# Fitting a nanobody to a DUF4440 domain

A surface that mixes hydrocarbon with charged groups poses a chemical problem: a binder must cover the nonpolar parts without stripping polar atoms of water and leaving them unpaired. The DUF4440 domain-containing protein from a Candidatus Melainabacteria bacterium presented such a site, built from helices, strands and loops. All structures and outcomes here are model predictions, untested by experiment.

Target sequence: MDTTTVQYEIQVLEDKLVEAELRPDPNFFQTYLDDNAIMVNEGNAAMMKDKVVAAHQPGAGPKFTRVEMFDMQIIDHGTAAVVVCNGEYEMPGKTHKLKFTRTWVKKPEGWRIVSGTVA

Starting nanobody: QVQLQESGGGLVQAGGSLRLSCAASGSISSFNFIDWDRQAPGKQRELVATIYYDGTTNYADSVKGRFTISRDNAKNTVYLQMNSLKPEDTAVYYCNAVVRIGGGFVLDYWGQGTQVTVSS

Residues are numbered sequentially along each chain, without an antibody numbering scheme. Every replacement was made in the binder, and each variant was compared with the reference, the best design up to that point.

## G103L

G103L was predicted to be highly detrimental to binding. In the starting design, the backbone of this CDR3 glycine hydrogen-bonded to target E21, Y89 and R102. Leucine lay against target L17, M69, F100 and R102 but kept only the bond to E21. Its bulk probably disturbed a close backbone fit.

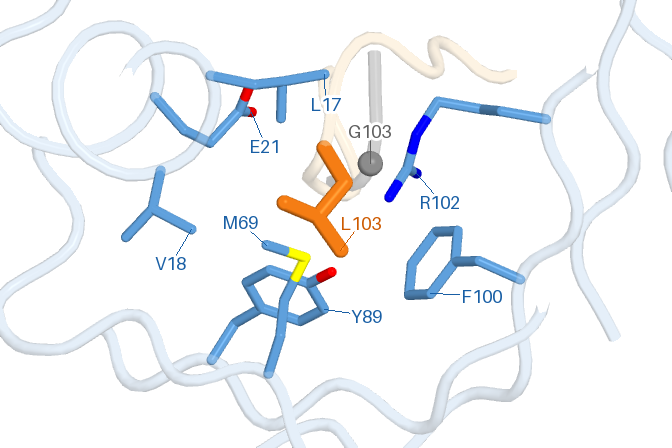
G103L near target E21, Y89 and R102, with the old residue in gray, the new in orange and the target in blue. Throughout, dashed lines are the polar contacts of just the one model drawn; only those that persist from model to model count as bonds in the text.

## S30N

One would expect the S30N variant to bind about as tightly as the reference. Serine in CDR1 only grazed target P62, whereas asparagine rested against it. Elsewhere, binder L107 lost contact with target N41. The extra contact at the edge of the site apparently mattered little.

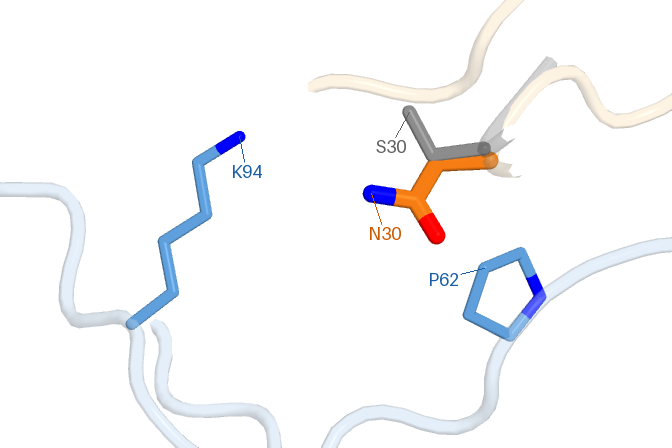
S30N beside target P62 and K94.

## Y53W/V106A

Predicted binding after Y53W/V106A was far worse than that of the reference. In CDR2, tryptophan retained tyrosine's contacts with target G61 and P62 but lost A60. In CDR3, valine had covered target M48, K51 and V52, while alanine reached only M47. Target K51 also switched its salt bridge from binder D108 to D35. Lost nonpolar coverage was a plausible cause, but neither replacement was tested alone.

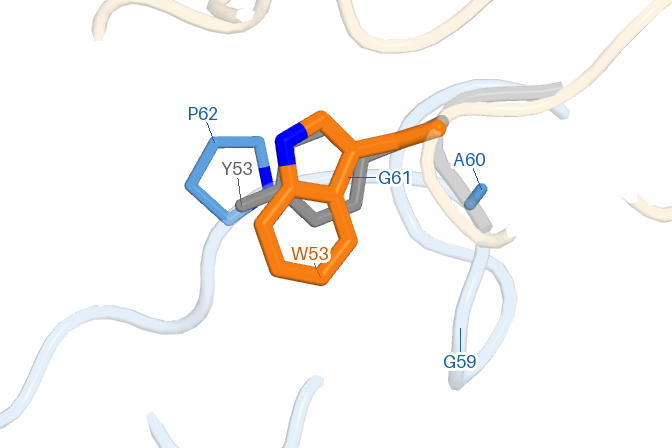
Y53W beside target G59, A60, G61 and P62.

## R100M

For the binder carrying R100M, modelled association was strongly disfavored. This CDR3 arginine had hydrogen-bonded to target H56 and the backbones of E21 and P62, while lying against H56 and F64. Methionine lacks comparable polar groups. The variant could not be placed reliably on the target, so its contacts were unknown.

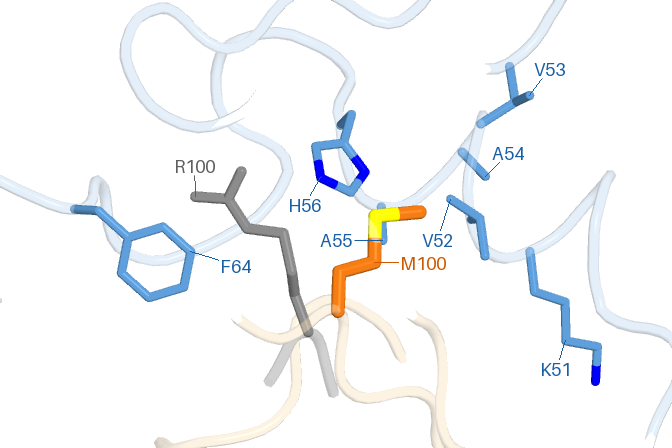
R100M laid onto the earlier design's pose, near target A55, H56 and F64.

## V106I

The V106I form performed on a par with the reference in the predictions. Isoleucine kept valine's contacts with target K51 and V52 but lost M48, and binder D108 no longer lay against target K51. Either branched hydrocarbon seemed to suit this helical surface.

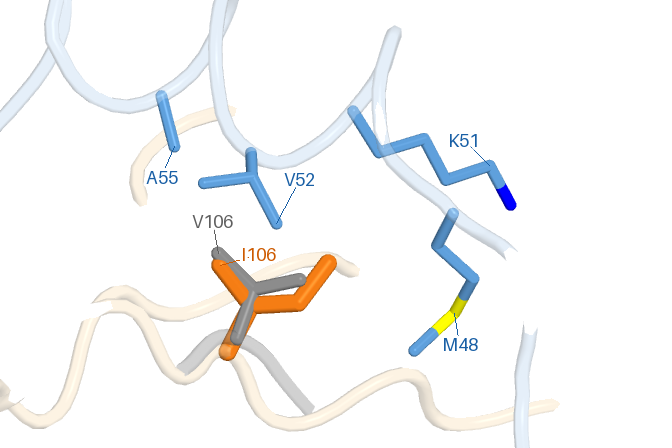
V106I near target M48, K51, V52 and A55.

## G103A

G103A was likely to be very damaging to binding. Alanine touched target F100 and preserved the backbone bonds to E21 and Y89, losing that to R102. With both methyl and leucine side chains so costly, the position probably required glycine's small size or conformational freedom.

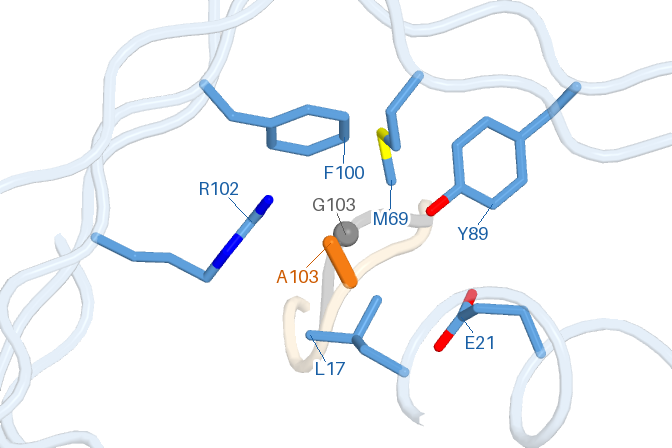
G103A among target E21, Y89, F100 and R102.

## L107F

One would expect L107F to leave affinity essentially unchanged. Leucine in CDR3 touched target N41, and phenylalanine reached E42 as well. The backbone of binder V106 gained a hydrogen bond to target N41, while binder F33 lost contact with target A55. A larger hydrophobe apparently offered little beside these polar residues.

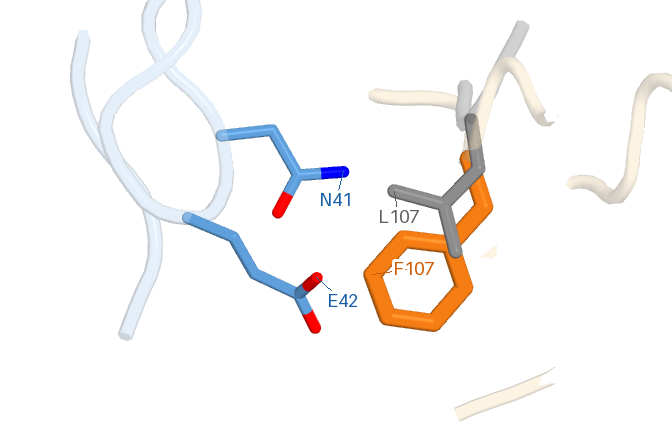
L107F beside target N41 and E42.

## Y53S/F105Y

Computed binding after Y53S/F105Y was worse than that of the reference. Serine hydrogen-bonded to the backbone of target G61 but gave up tyrosine's contacts with A60 and P62. In CDR3, tyrosine kept phenylalanine's place against target strand residues M39, F100, G116, T117 and V118, adding hydrogen bonds to the backbones of T101 and T117. The new bonds may not have repaid the cost of dehydrating the hydroxyls, although the two replacements could not be judged separately.

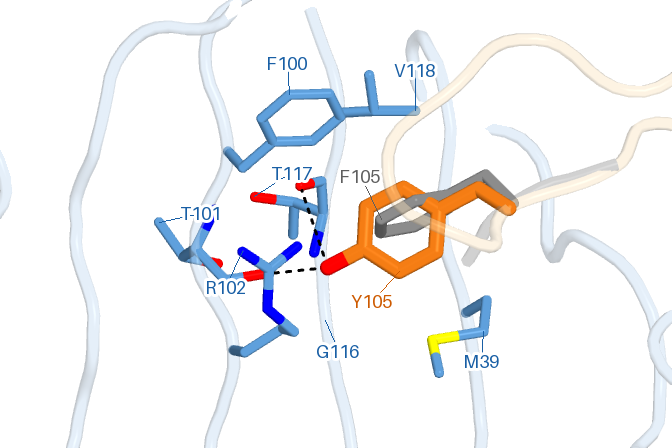
F105Y among target M39, F100, T101, G116, T117 and V118.

## D54Y

With D54Y, association was predicted to be disfavored relative to the reference. Aspartate in CDR2 had only brushed target G59. Tyrosine made fuller contact, but binder N32 lost its hydrogen bond to the backbone of target A60, suggesting that the ring disturbed the fit along this loop.

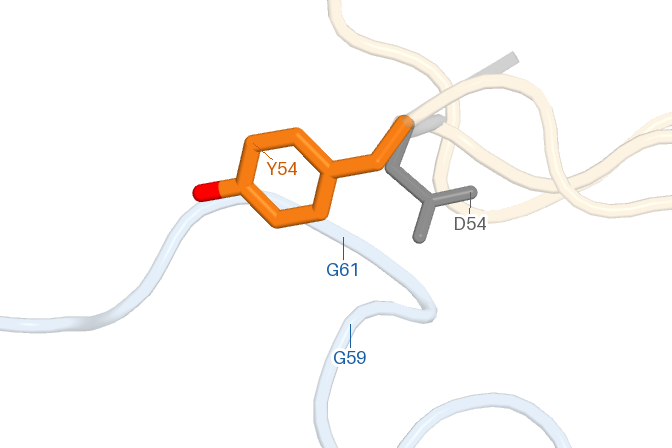
D54Y beside target G59 and G61.

## R100E

The R100E form performed about as well as the reference in the model. Glutamate kept contact and a hydrogen bond with target H56, but lost arginine's other partners and brought its negative charge near target E21. Binder G103 also lost its bond to target R102. Set beside methionine, this result suggested that hydrogen bonding to H56 mattered more than positive charge.

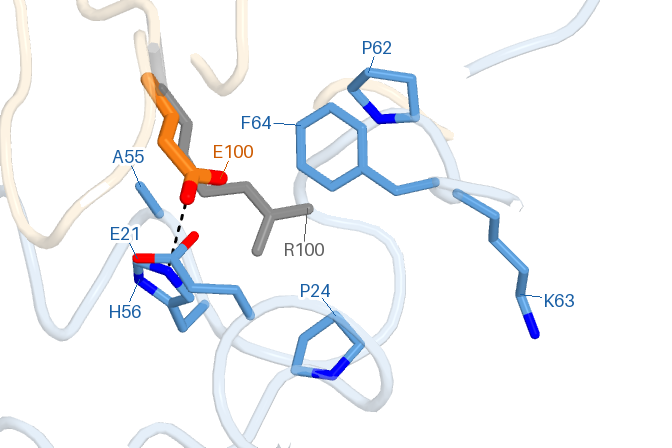
R100E near target E21, H56, P62 and F64.

## L107R

L107R was likely to be beneficial for binding, and this variant became the reference. Arginine only skimmed target N41 and E42, whereas leucine had rested against N41, and binder D108 lost its close fit against target K51. These contacts did not explain the gain, though attraction to the acidic E42 may have contributed.

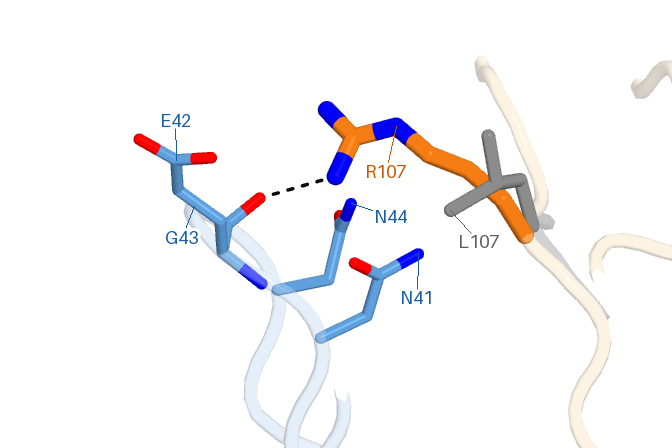
L107R beside target N41, E42, G43 and N44.

## G104E

One would expect G104E, added to L107R, to tighten binding, and it was carried forward. This CDR3 glycine had offered a backbone hydrogen bond to target E21. Glutamate instead lay against target F29, L33, M39 and R102, forming a salt bridge with R102. Binder R100 and I101 gained contacts with target A55 and L98, respectively, while the bonds from binder R100 to target P62 and binder G103 to target R102 disappeared. Glutamate probably suited the space because its methylenes met nonpolar neighbors while its carboxylate found a countercharge.

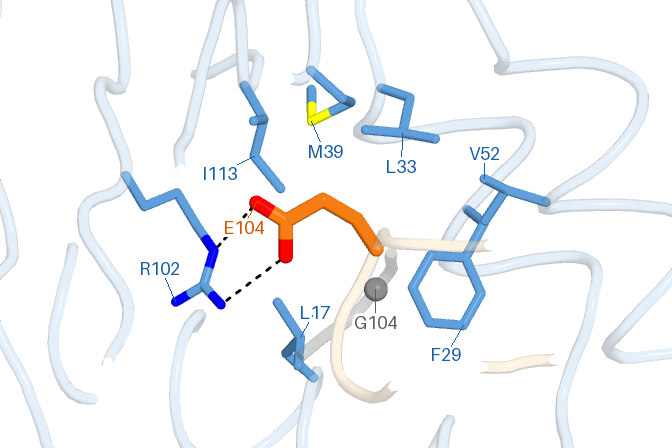
G104E among target F29, L33, M39 and R102.

## F33Y/D108E

Predicted binding after F33Y/D108E was on par with that of the L107R/G104E reference. In CDR1, tyrosine retained phenylalanine's contacts with target A54 and A55 but lost K51. In CDR3, glutamate lay less closely against target K51 than aspartate had, yet preserved the salt bridge to it and the contact with M48. The pair largely conserved the existing chemistry and was not retained.

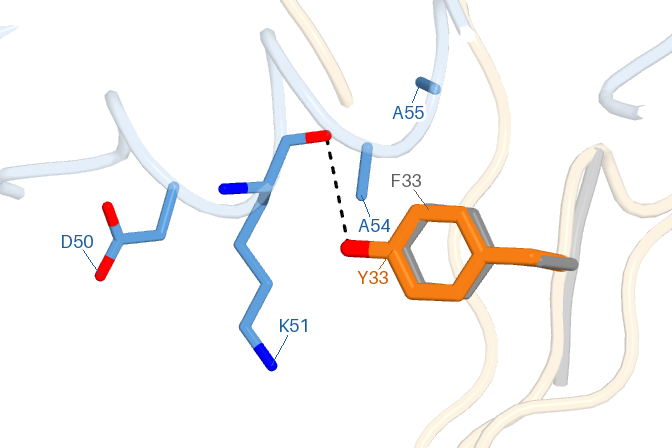
F33Y near target D50, K51, A54 and A55.

## R100M/F105Y

For the binder carrying R100M/F105Y, computed association was heavily disfavored. Methionine touched target H56 and F64 but lacked arginine's hydrogen bonds to H56 and the E21 backbone. Tyrosine again bonded to the backbones of target T101 and T117. The binder shifted, bringing its E104 near the like charge of target E21 and breaking a salt bridge that binder R107 made with target E42 in the current reference. R100M alone had been very costly earlier, making it the likelier cause.

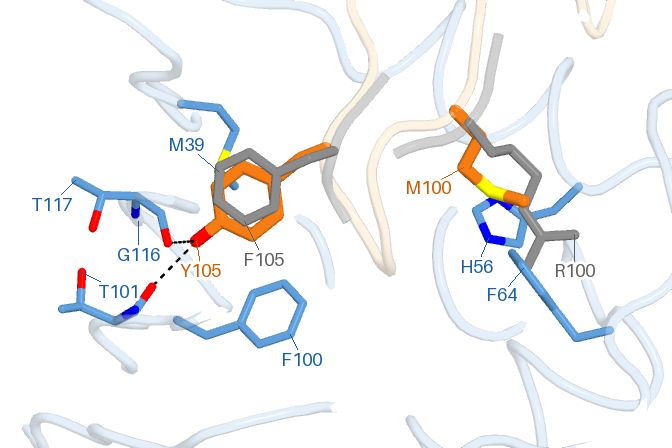
R100M/F105Y near target M39, H56, F64, F100, T101 and T117.

## Y52F/Y53V

The Y52F/Y53V form performed better than the reference in the predictions and replaced it. In CDR2, phenylalanine kept tyrosine's contacts with target Q57 and A60 and added G59. Valine touched only target A60, giving up G61 and P62. Elsewhere, binder N32, I101 and V106 lost interactions with target A55, H96 and K51, respectively. The smaller neighbor may have let the ring settle against the loop, but the contacts did not clearly explain the gain, and neither replacement could be credited alone.

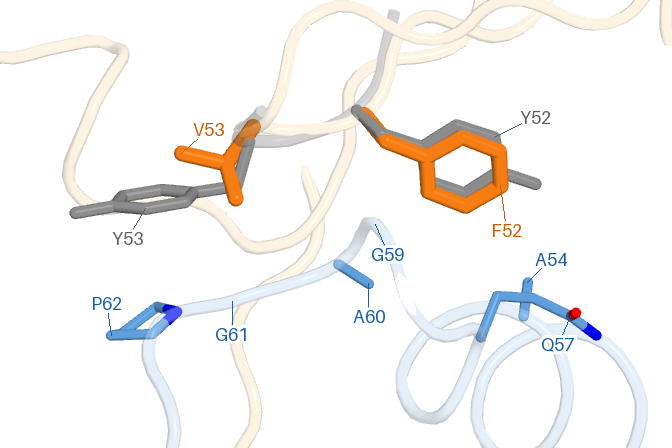
Y52F/Y53V along target Q57, G59, A60, G61 and P62.

## V53I/R107N

V53I/R107N was likely to be detrimental relative to the new reference and was set aside. Isoleucine added target G61 to valine's contact with A60. Asparagine hydrogen-bonded to target N41 in place of arginine's salt bridge with E42. Losing that charge pair was a plausible explanation, although isoleucine may have contributed.

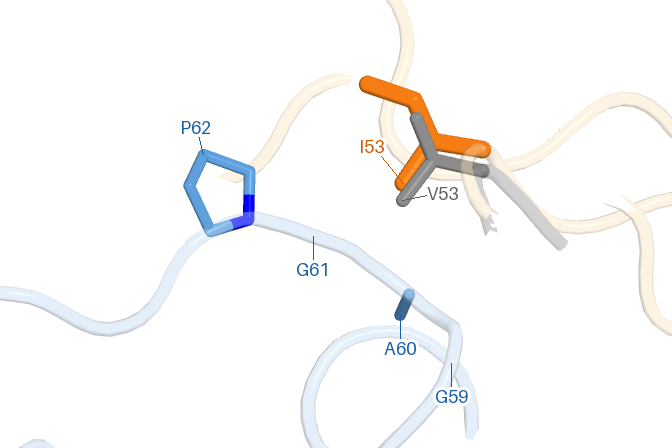
V53I beside target G59, A60, G61 and P62.

## What the target favored

The best design carried Y52F/Y53V/G104E/L107R. It was predicted to bind far better than the starting nanobody, with a confidently modelled interface.

Final nanobody: QVQLQESGGGLVQAGGSLRLSCAASGSISSFNFIDWDRQAPGKQRELVATIFVDGTTNYADSVKGRFTISRDNAKNTVYLQMNSLKPEDTAVYYCNAVVRIGGEFVRDYWGQGTQVTVSS

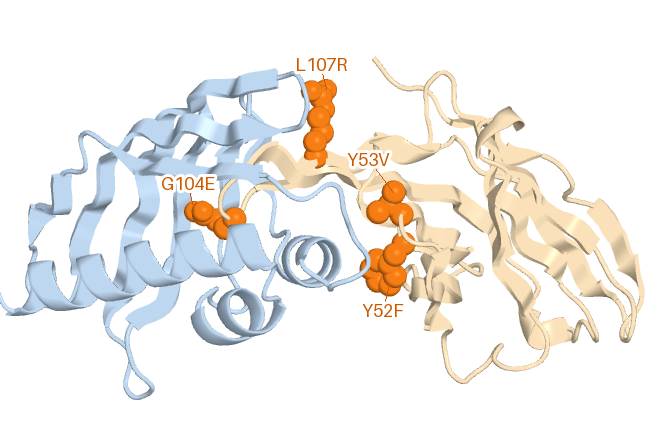
The final complex, with the target in pale blue, the binder in pale orange and the changed side chains as orange spheres.

CDR3 carried most of the modelled interface. The predictions favored glycine at binder position 103, a hydrogen-bonding side chain at 100 facing target H56, glutamate at 104 paired with target R102, and arginine at 107 near target E42. Binder F105 covered the target's strands, and either valine or isoleucine served at 106 beside target V52. Binder F33, N96, V98 and D108 surrounded target K51. Along the target loop from Q57 to A60, the favored binder pair was F52 with V53, flanked by backbone hydrogen bonds from binder N32 and D54 to that loop.

The predictions argued against leucine or even alanine at binder position 103, methionine at 100 and tyrosine at 54. V106A and F105Y warranted caution, although they were tested only in combinations. Overall, the models favored well-placed polar partners and a close backbone fit over added bulk.